A tryptophan, set in a short helix with its broad ring available for packing, was the most distinctive residue of this site. It belonged to our target, a MaoC-like domain-containing protein from Actinomycetes.

The target sequence: MTARVFATPADLLGAVGERLGTSSWRTVDQRTVDGFAEVTGDHQWIHRAGPAADAGPFGGPVAHGFLTLSLVVPMLDEVLRVDGASSVVNKGVDALRFTAPVPAGGRVRVTAELASAKSRPRDFVEAVLSVVVEIEGKLRPACKADLVMLYR

We began with this 81-residue minibinder: GKEIKKKVEKIAKKAAKEALKAMEDDEDEDEDMWYAANVQYDIKTGRAKVGVMPAPDGAETTYVVEGNTVYYSYVFPRKKR

Predicted structure:
Amino acid sequence: MTARVFATPADLLGAVGERLGTSSWRTVDQRTVDGFAEVTGDHQWIHRAGPAADAGPFGGPVAHGFLTLSLVVPMLDEVLRVDGASSVVNKGVDALRFTAPVPAGGRVRVTAELASAKSRPRDFVEAVLSVVVEIEGKLRPACKADLVMLYR
Amino acid sequence: GKEIKKKVEKIAKKAAKEALKAMEDDEDEDEDMWYAANVQYDIKTGRAKVGVMPAPDGAETTYVVEGNTVYYSYVFPRKKR
């Protein structure tokens, strides 16, 4: 329901090691998968609705791994806000692993932990958010990653 | 034909072998993982595309022909080195 709210970037420094929360479930429907294929040009057959995907090892089409990672951005809005930040920079992604395929039409959610936070030049705080993206009904996550964020 | 099946099998097994080698140096606790090498082969041109990704538990190798395209998924386990 409610995001963990930090009044300023500096407040992150005191929350290292805390579990920030879990988002609601979000459906990854075939229309979304098709849209990602179109904008990226990744038209691999396993992502397409049709007989080949249905007969394949996944039992139907699956979402692109990078689509699943990309959906973390809107899902994190349900987990964390830094209200006093004037600037937010997506510095990078570390330790990314894709561990299970997401069926088209399946649901995902993200859980985040504040793995580290430290002061950086020019009043930035560098935060590492360790995220796990779950698939509804599956034990293996869709992916895990460390998101490296700069807040000022 | 049978020659095409052998060709896509070779492509998939090569990709699987390369993926396993690339993962040898990873600190990886997911030794129970299974993967699929997914081949798309165009019968007319002989062009192939292949990618490797995690497979669902219990997935099996599949071979499907649709028009002039072969879709072959070779399912293989992660191995310890």
């Amino acid at each position: 329901m409610t995001a963990r709210v930090f009044a300023t970037p500096a407040d992150l420094l005191g929350a290292v090691g805390e579990r920030l929360g879990t988002s609601s479930w979000r459906t990854v429907d075939q229309r979304t998968v098709d849209g990602f294929a179109e904008v990226t040009g990744d038209h691999q057959w396993i992502h397409r609705a049709g007989p080949a995907a249905d007969a394949g090892p996944f039992g139907g089409p699956v979402a692109h791994g990078f689509l699943t990672l990309s959906l973390v951005v809107p899902m994190l809005d349900e987990v964390l806000r830094v209200d006093g930040a004037s600037s937010v920079v997506n510095k990078g992604v570390d330790a990314l692993r894709f561990t299970a395929p997401v069926p088209a039409g399946g649901r995902v959610r993200v859980t985040a932990e504040l793995a580290s936070a430290k002061s950086r030049p020019r009043d930035f705080v560098e935060a590492v958010l360790s995220v796990v993206v779950e698939i509804e009904g599956k034990l293996r996550p869709a992916c895990k990653a460390d998101l490296v964020m700069l807040y000022r | 034909g049978k020659e095409i099946k052998k060709k896509v099998e070779k492509i998939a097994k090569k990709a699987a072998k390369e993926a396993l080698k690339a993962m040898e140096d990873d600190e990886d606790e997911d030794e129970d993982m299974w993967y699929a090498a997914n081949v798309q082969y165009d019968i007319k041109t002989g062009r192939a595309k292949v990618g490797v990704m995690p497979a669902p538990d219990g997935a099996e190798t599949t071979y499907v022909v649709e028009g002039n395209t072969v879709y072959y998924s070779y399912v293989f386990p992660r191995k310890k080195r």

Every structure and outcome here was computed by a prediction model, not measured in a lab. Each variant was made from the best design so far, the baseline, and compared with it.

## Q40->E

Binder Q40, on the first strand, rested against target W45. The glutamate variant outperformed the starting design in predicted binding and became the baseline. E40 kept the same contact, so the gain may have come from placing a negative charge near target R48.

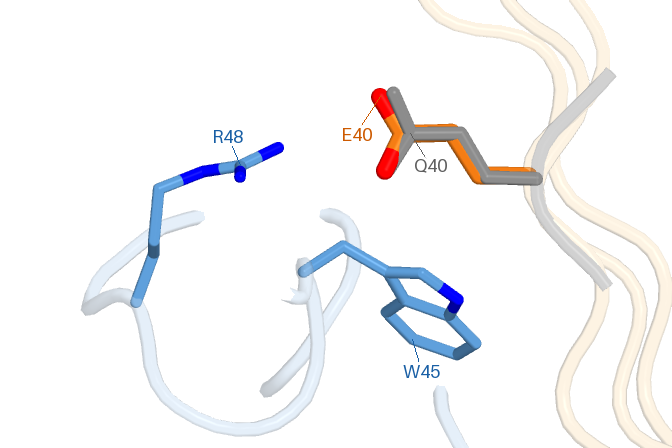
Q40->E, with the old side chain gray, the new one orange, and target W45 and R48 blue. These views use one predicted model apiece and draw its polar contacts as dashes; the description keeps to bonds found in a majority of the models.

## N38->L + E66->T

Binder N38 nestled against target W45, I46 and F58, while E66 grazed target P51 and A52. Predicted affinity declined steeply. The binder could no longer be placed with confidence. I would suspect the more engaged position 38, though the pair did not isolate it.

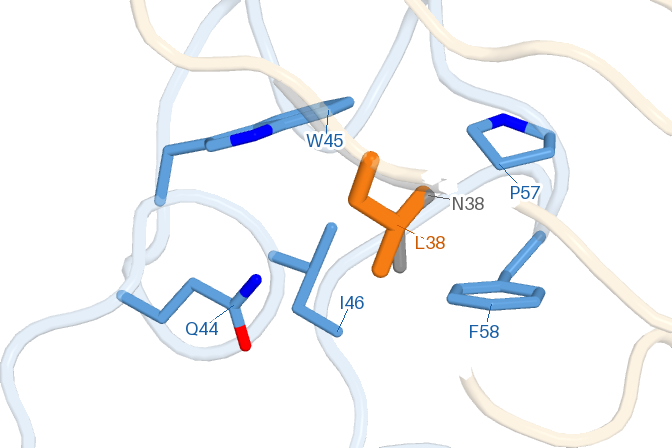
N38->L beside target W45, I46 and F58.

## M33->E + D57->E

In the binder's loops, M33 lay against target T99, and D57 formed a salt bridge with target R140. Taking on both glutamates brought a predicted loss of binding. E33 only brushed R140, and E57 found no lasting partner. Extra negative charge apparently could not replace well-placed contacts.

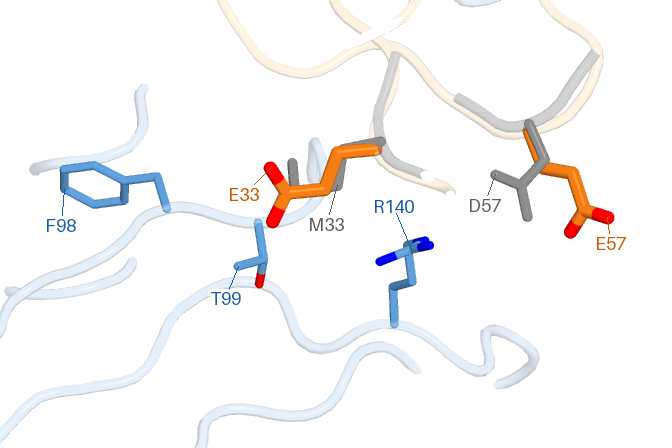
M33->E + D57->E near target F98, T99 and R140.

## G51->Y + M53->Y

On the binder's second strand, G51 skimmed target Q44, and M53 leaned on target I46 and F58. This variant was predicted to underperform the baseline. Y51 met Q44, while Y53 traded the methionine's partners for target G65, F98 and P101. Either added bulk or a poorly accommodated hydroxyl could have been responsible.

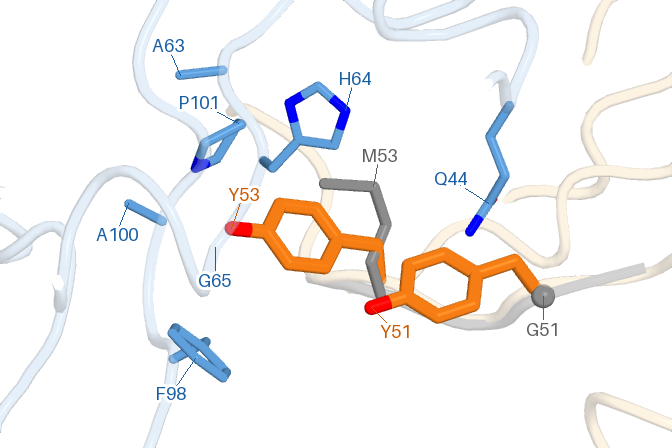
G51->Y + M53->Y with target Q44, G65, F98 and P101.

## Y71->L

Binder Y71, on the fourth strand, covered target W45 and A52. With leucine, computed affinity fell. L71 retained only W45, and binder N38 and E40 both lost their hold on that tryptophan, despite new contacts along the third strand. The tyrosine probably helped seat its neighbours.

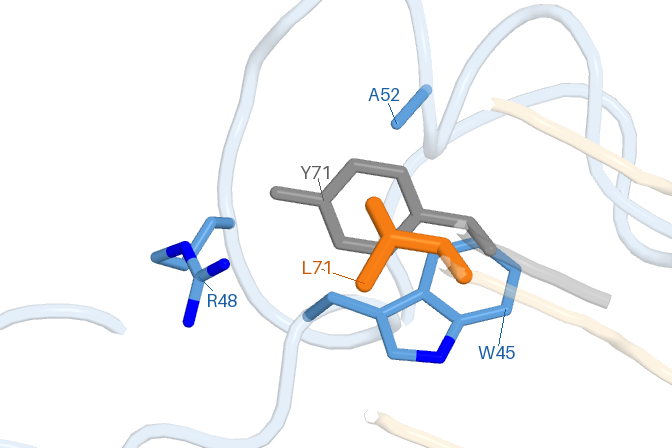
Y71->L beside target W45, R48 and A52.

## E29->D

Binder E29 sat in a loop without a regular target partner. Shortening it to aspartate left predicted binding essentially unchanged, and the baseline stayed. D29 was equally unattached, which likely explained the indifference.

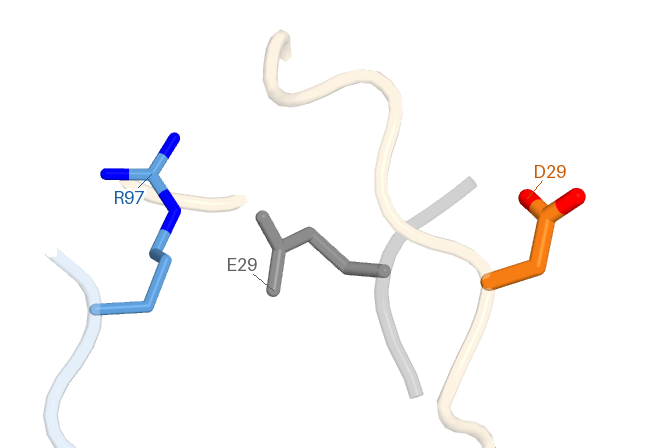
E29->D shown with target R97.

## S73->T

Binder S73, on the fourth strand, touched target P57. The threonine variant fell short of the baseline in modelled binding. T73 still touched P57, so the contacts offered no explanation; perhaps the extra methyl group fitted awkwardly.

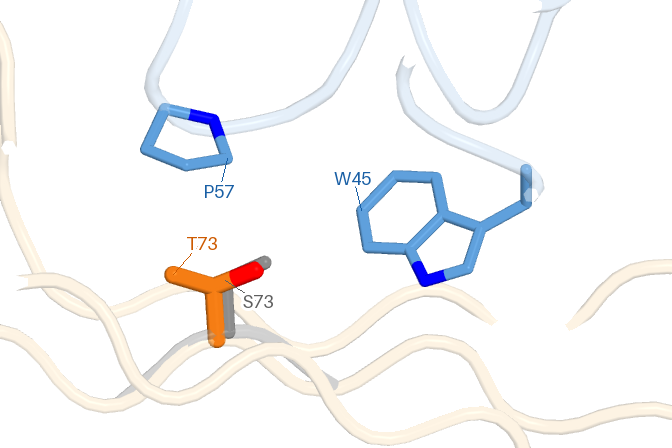
S73->T near target W45 and P57.

## N38->A + Y71->I

Both binder residues bordered target W45, with N38 also meeting target I46 and F58, and Y71 target A52. Expected affinity dropped sharply. No reliable bound arrangement emerged, plausibly because two supports for the same tryptophan changed at once.

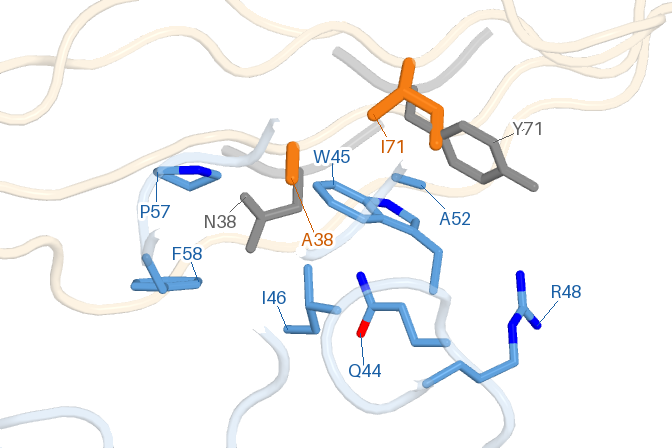
N38->A + Y71->I around target W45, I46, A52 and F58.

## E29->R

This mutation reversed the charge of the binder's unengaged E29. The predicted result was no real change in binding, and it was not kept. R29 found no steady partner, although binder D28 gained a salt bridge to target R97. A new ion pair on this loop seemed to be worth little.

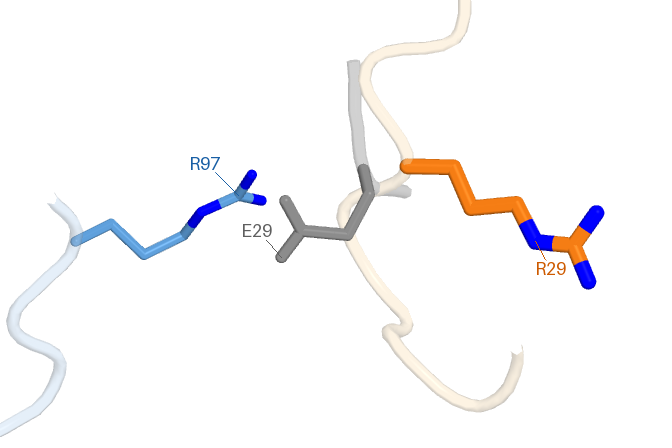
E29->R shown with target R97.

## P54->F

Binder P54, on the second strand, pressed against target T99. The phenylalanine variant trailed the baseline by a wide margin in predicted binding. The model could not settle on a complex. Proline is compact and restricts the backbone, so the swap may have both crowded the target and loosened the strand.

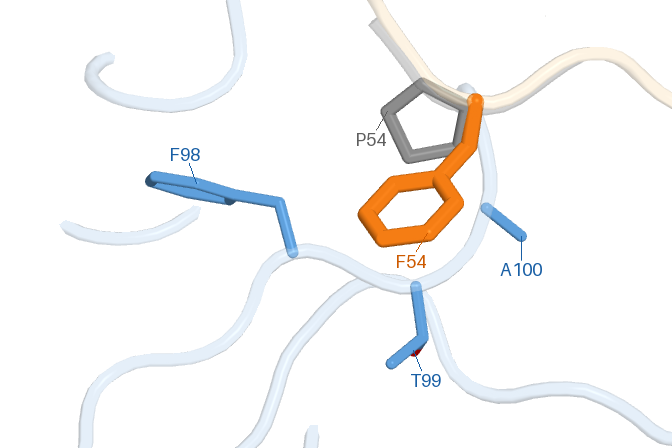
P54->F beside target F98, T99 and A100.

## D32->E

Binder D32 was linked to target R140 by a backbone hydrogen bond. With glutamate, computed affinity stayed about level, and the baseline stood. E32 made only glancing contact with R140, suggesting that the bond was dispensable.

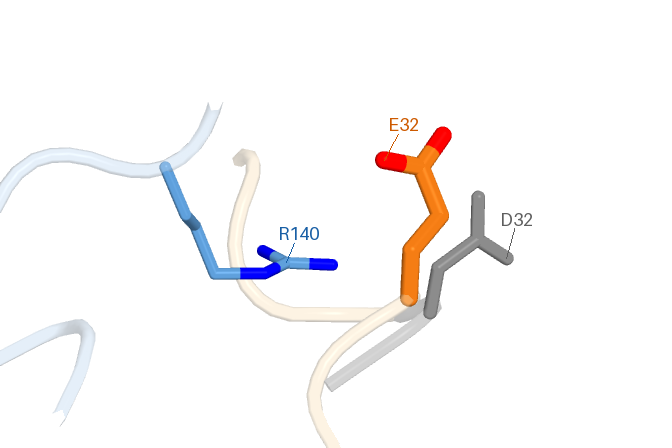
D32->E near target R140.

## D30->T + Y71->H

Binder D30 made a salt bridge with target R140, while Y71 lay on target W45 and A52. Together, these mutations brought a large predicted loss of binding. T30 gave up the bridge and merely grazed target R97. H71 kept the tyrosine's partners, but binder N38 slipped off target W45 and F58. That echoed Y71->L and hinted at a cost from the smaller ring, though the lost charge could also have mattered.

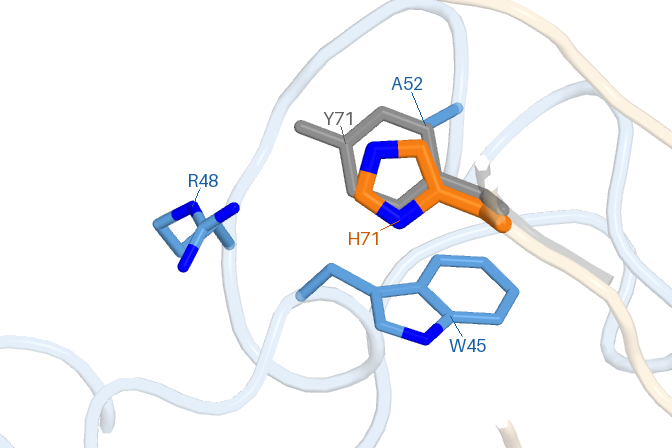
Y71->H beside target W45, R48 and A52.

## N38->E

Here binder N38, against target W45, I46 and F58, was changed alone. The variant's modelled binding fell far below the baseline's. As with every variant that replaced this asparagine, no trustworthy complex formed. A longer, charged side chain probably fitted poorly among those hydrophobic residues.

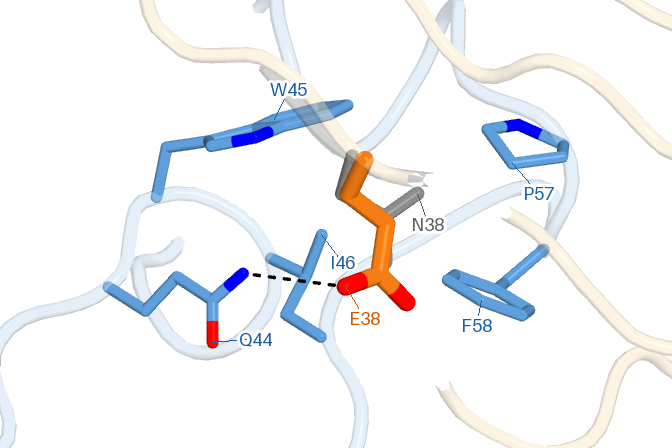
N38->E among target W45, I46 and F58.

## D32->W

Binder D32, with its backbone hydrogen bond to target R140, next became tryptophan. Predicted affinity declined. W32 made no lasting contact, while binder D30 picked up a salt bridge to target R97. Since glutamate had been tolerated, lost charge or added bulk seemed a likelier cause than the missing bond.

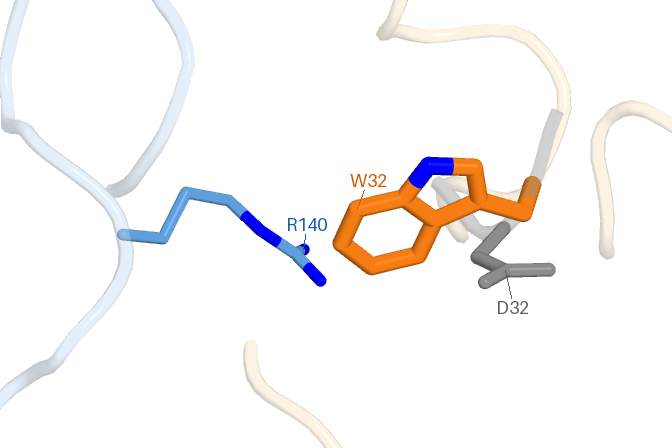
D32->W near target R140.

## M53->F

Binder M53 still rested on target I46 and F58. Taking on phenylalanine improved predicted binding, and this became the baseline. F53 kept I46 and reached target G65, F98 and P101. Binder P54 gained target F98 and A100, although N38 let go of target F58. A rigid, nonpolar ring seemed to fill this hollow better, suggesting that the earlier double tyrosine had suffered from the hydroxyl at 53 or from Y51.

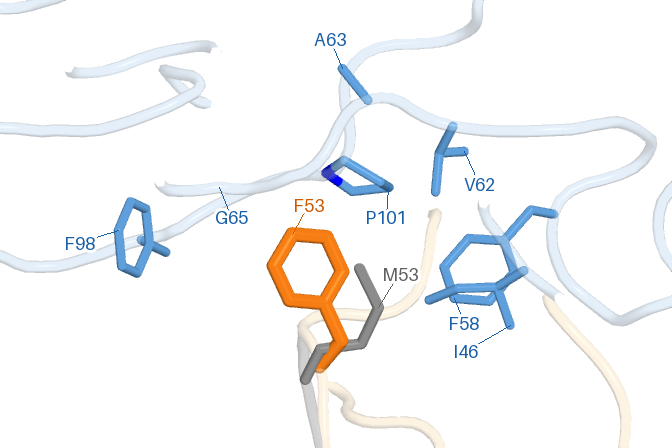
M53->F among target I46, F58, G65, F98 and P101.

## E29->V + V64->Y

Binder E29 had no steady partner, and V64, on the third strand, scarcely reached target A55. This variant surpassed the baseline in predicted binding, and both mutations were carried forward. Y64 spread across target P51, A52 and A55, whereas V29 only brushed target R97. Those small helical side chains offered a natural bed for a ring, making Y64 the likelier contributor, but neither mutation was tested alone.

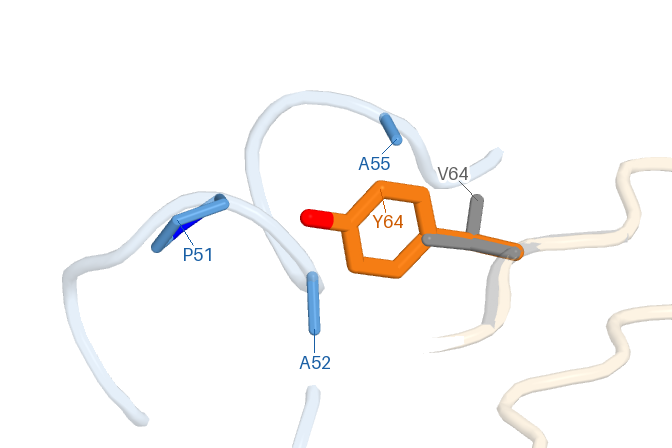
V64->Y beside target P51, A52 and A55.

## V75->Q

Binder V75, on the fourth strand, lightly touched target P57. With glutamine, computed affinity suffered a large decline. Q75 and binder A36 now pressed on P57, while binder A59 lost it. Among other shifts, binder F53 left target G65, and P56 left target P101. The longer, polar side chain may have nudged the interface out of alignment.

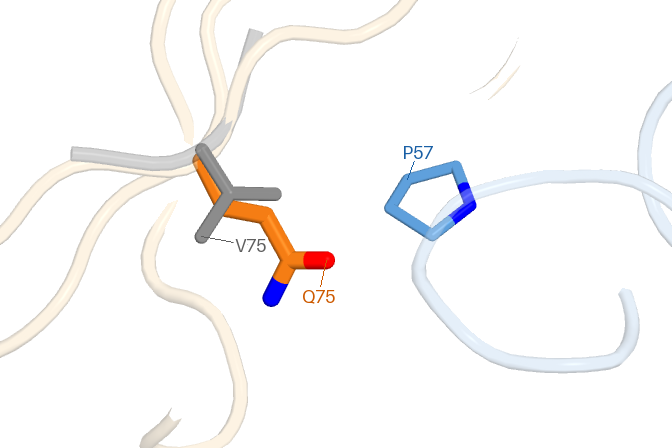
V75->Q next to target P57.

## F53->M + Y64->H

In this baseline, binder F53 touched target I46, F58, G65 and P101, and Y64 covered target P51, A52 and A55. The two mutations gave a predicted loss of binding and were not kept. H64 retained the tyrosine's partners, but M53 lacked G65, and binder P54 lost target F98 even as N38 regained target F58. Undoing the earlier phenylalanine gain could have accounted for this, leaving histidine's share unclear.

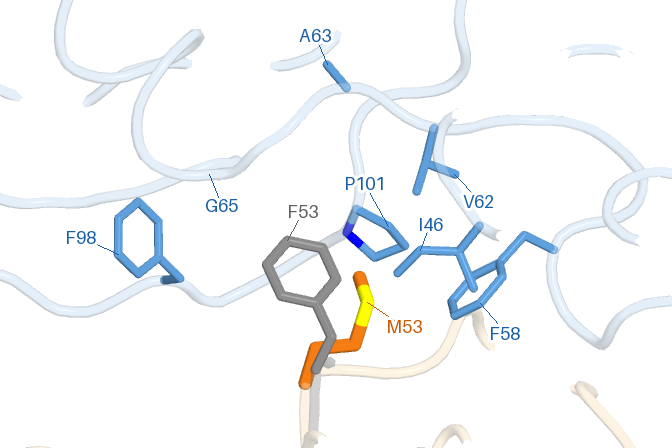
F53->M among target I46, F58, G65, F98 and P101.

## What the target asked for

The best design carried E29->V + Q40->E + M53->F + V64->Y. Its interface was confidently modelled, and its predicted binding was far better than at the start.

Its sequence: GKEIKKKVEKIAKKAAKEALKAMEDDEDVDEDMWYAANVEYDIKTGRAKVGVFPAPDGAETTYYVEGNTVYYSYVFPRKKR

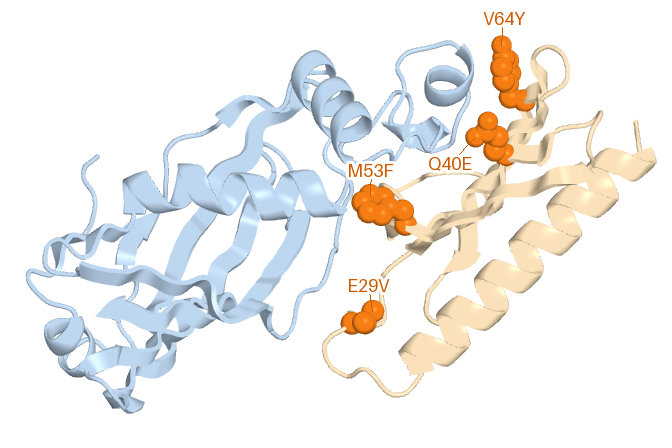
The final complex, with the target pale blue, the binder pale orange, and the mutated side chains as orange spheres.

The predictions favored a binder whose strands enclosed target W45, using asparagine at 38, tyrosine at 71, and glutamate at 40, which in the final model also made a salt bridge with target R48. They favored phenylalanine at binder position 53, between target I46, F58, G65 and P101, with a compact proline at 54 against target F98, T99 and A100. Tyrosine at binder position 64 probably helped by covering target P51, A52 and A55.

Near target P57, the predictions preferred the binder's small S73 and V75 to the larger residues tried. They argued against replacing binder N38, P54 or Y71, or putting tryptophan at 32. Binder position 29 was forgiving, and acidic loop residues appeared to suit target R97 and R140, but the predicted interface seemed to depend most on closely fitted side chains along the strands.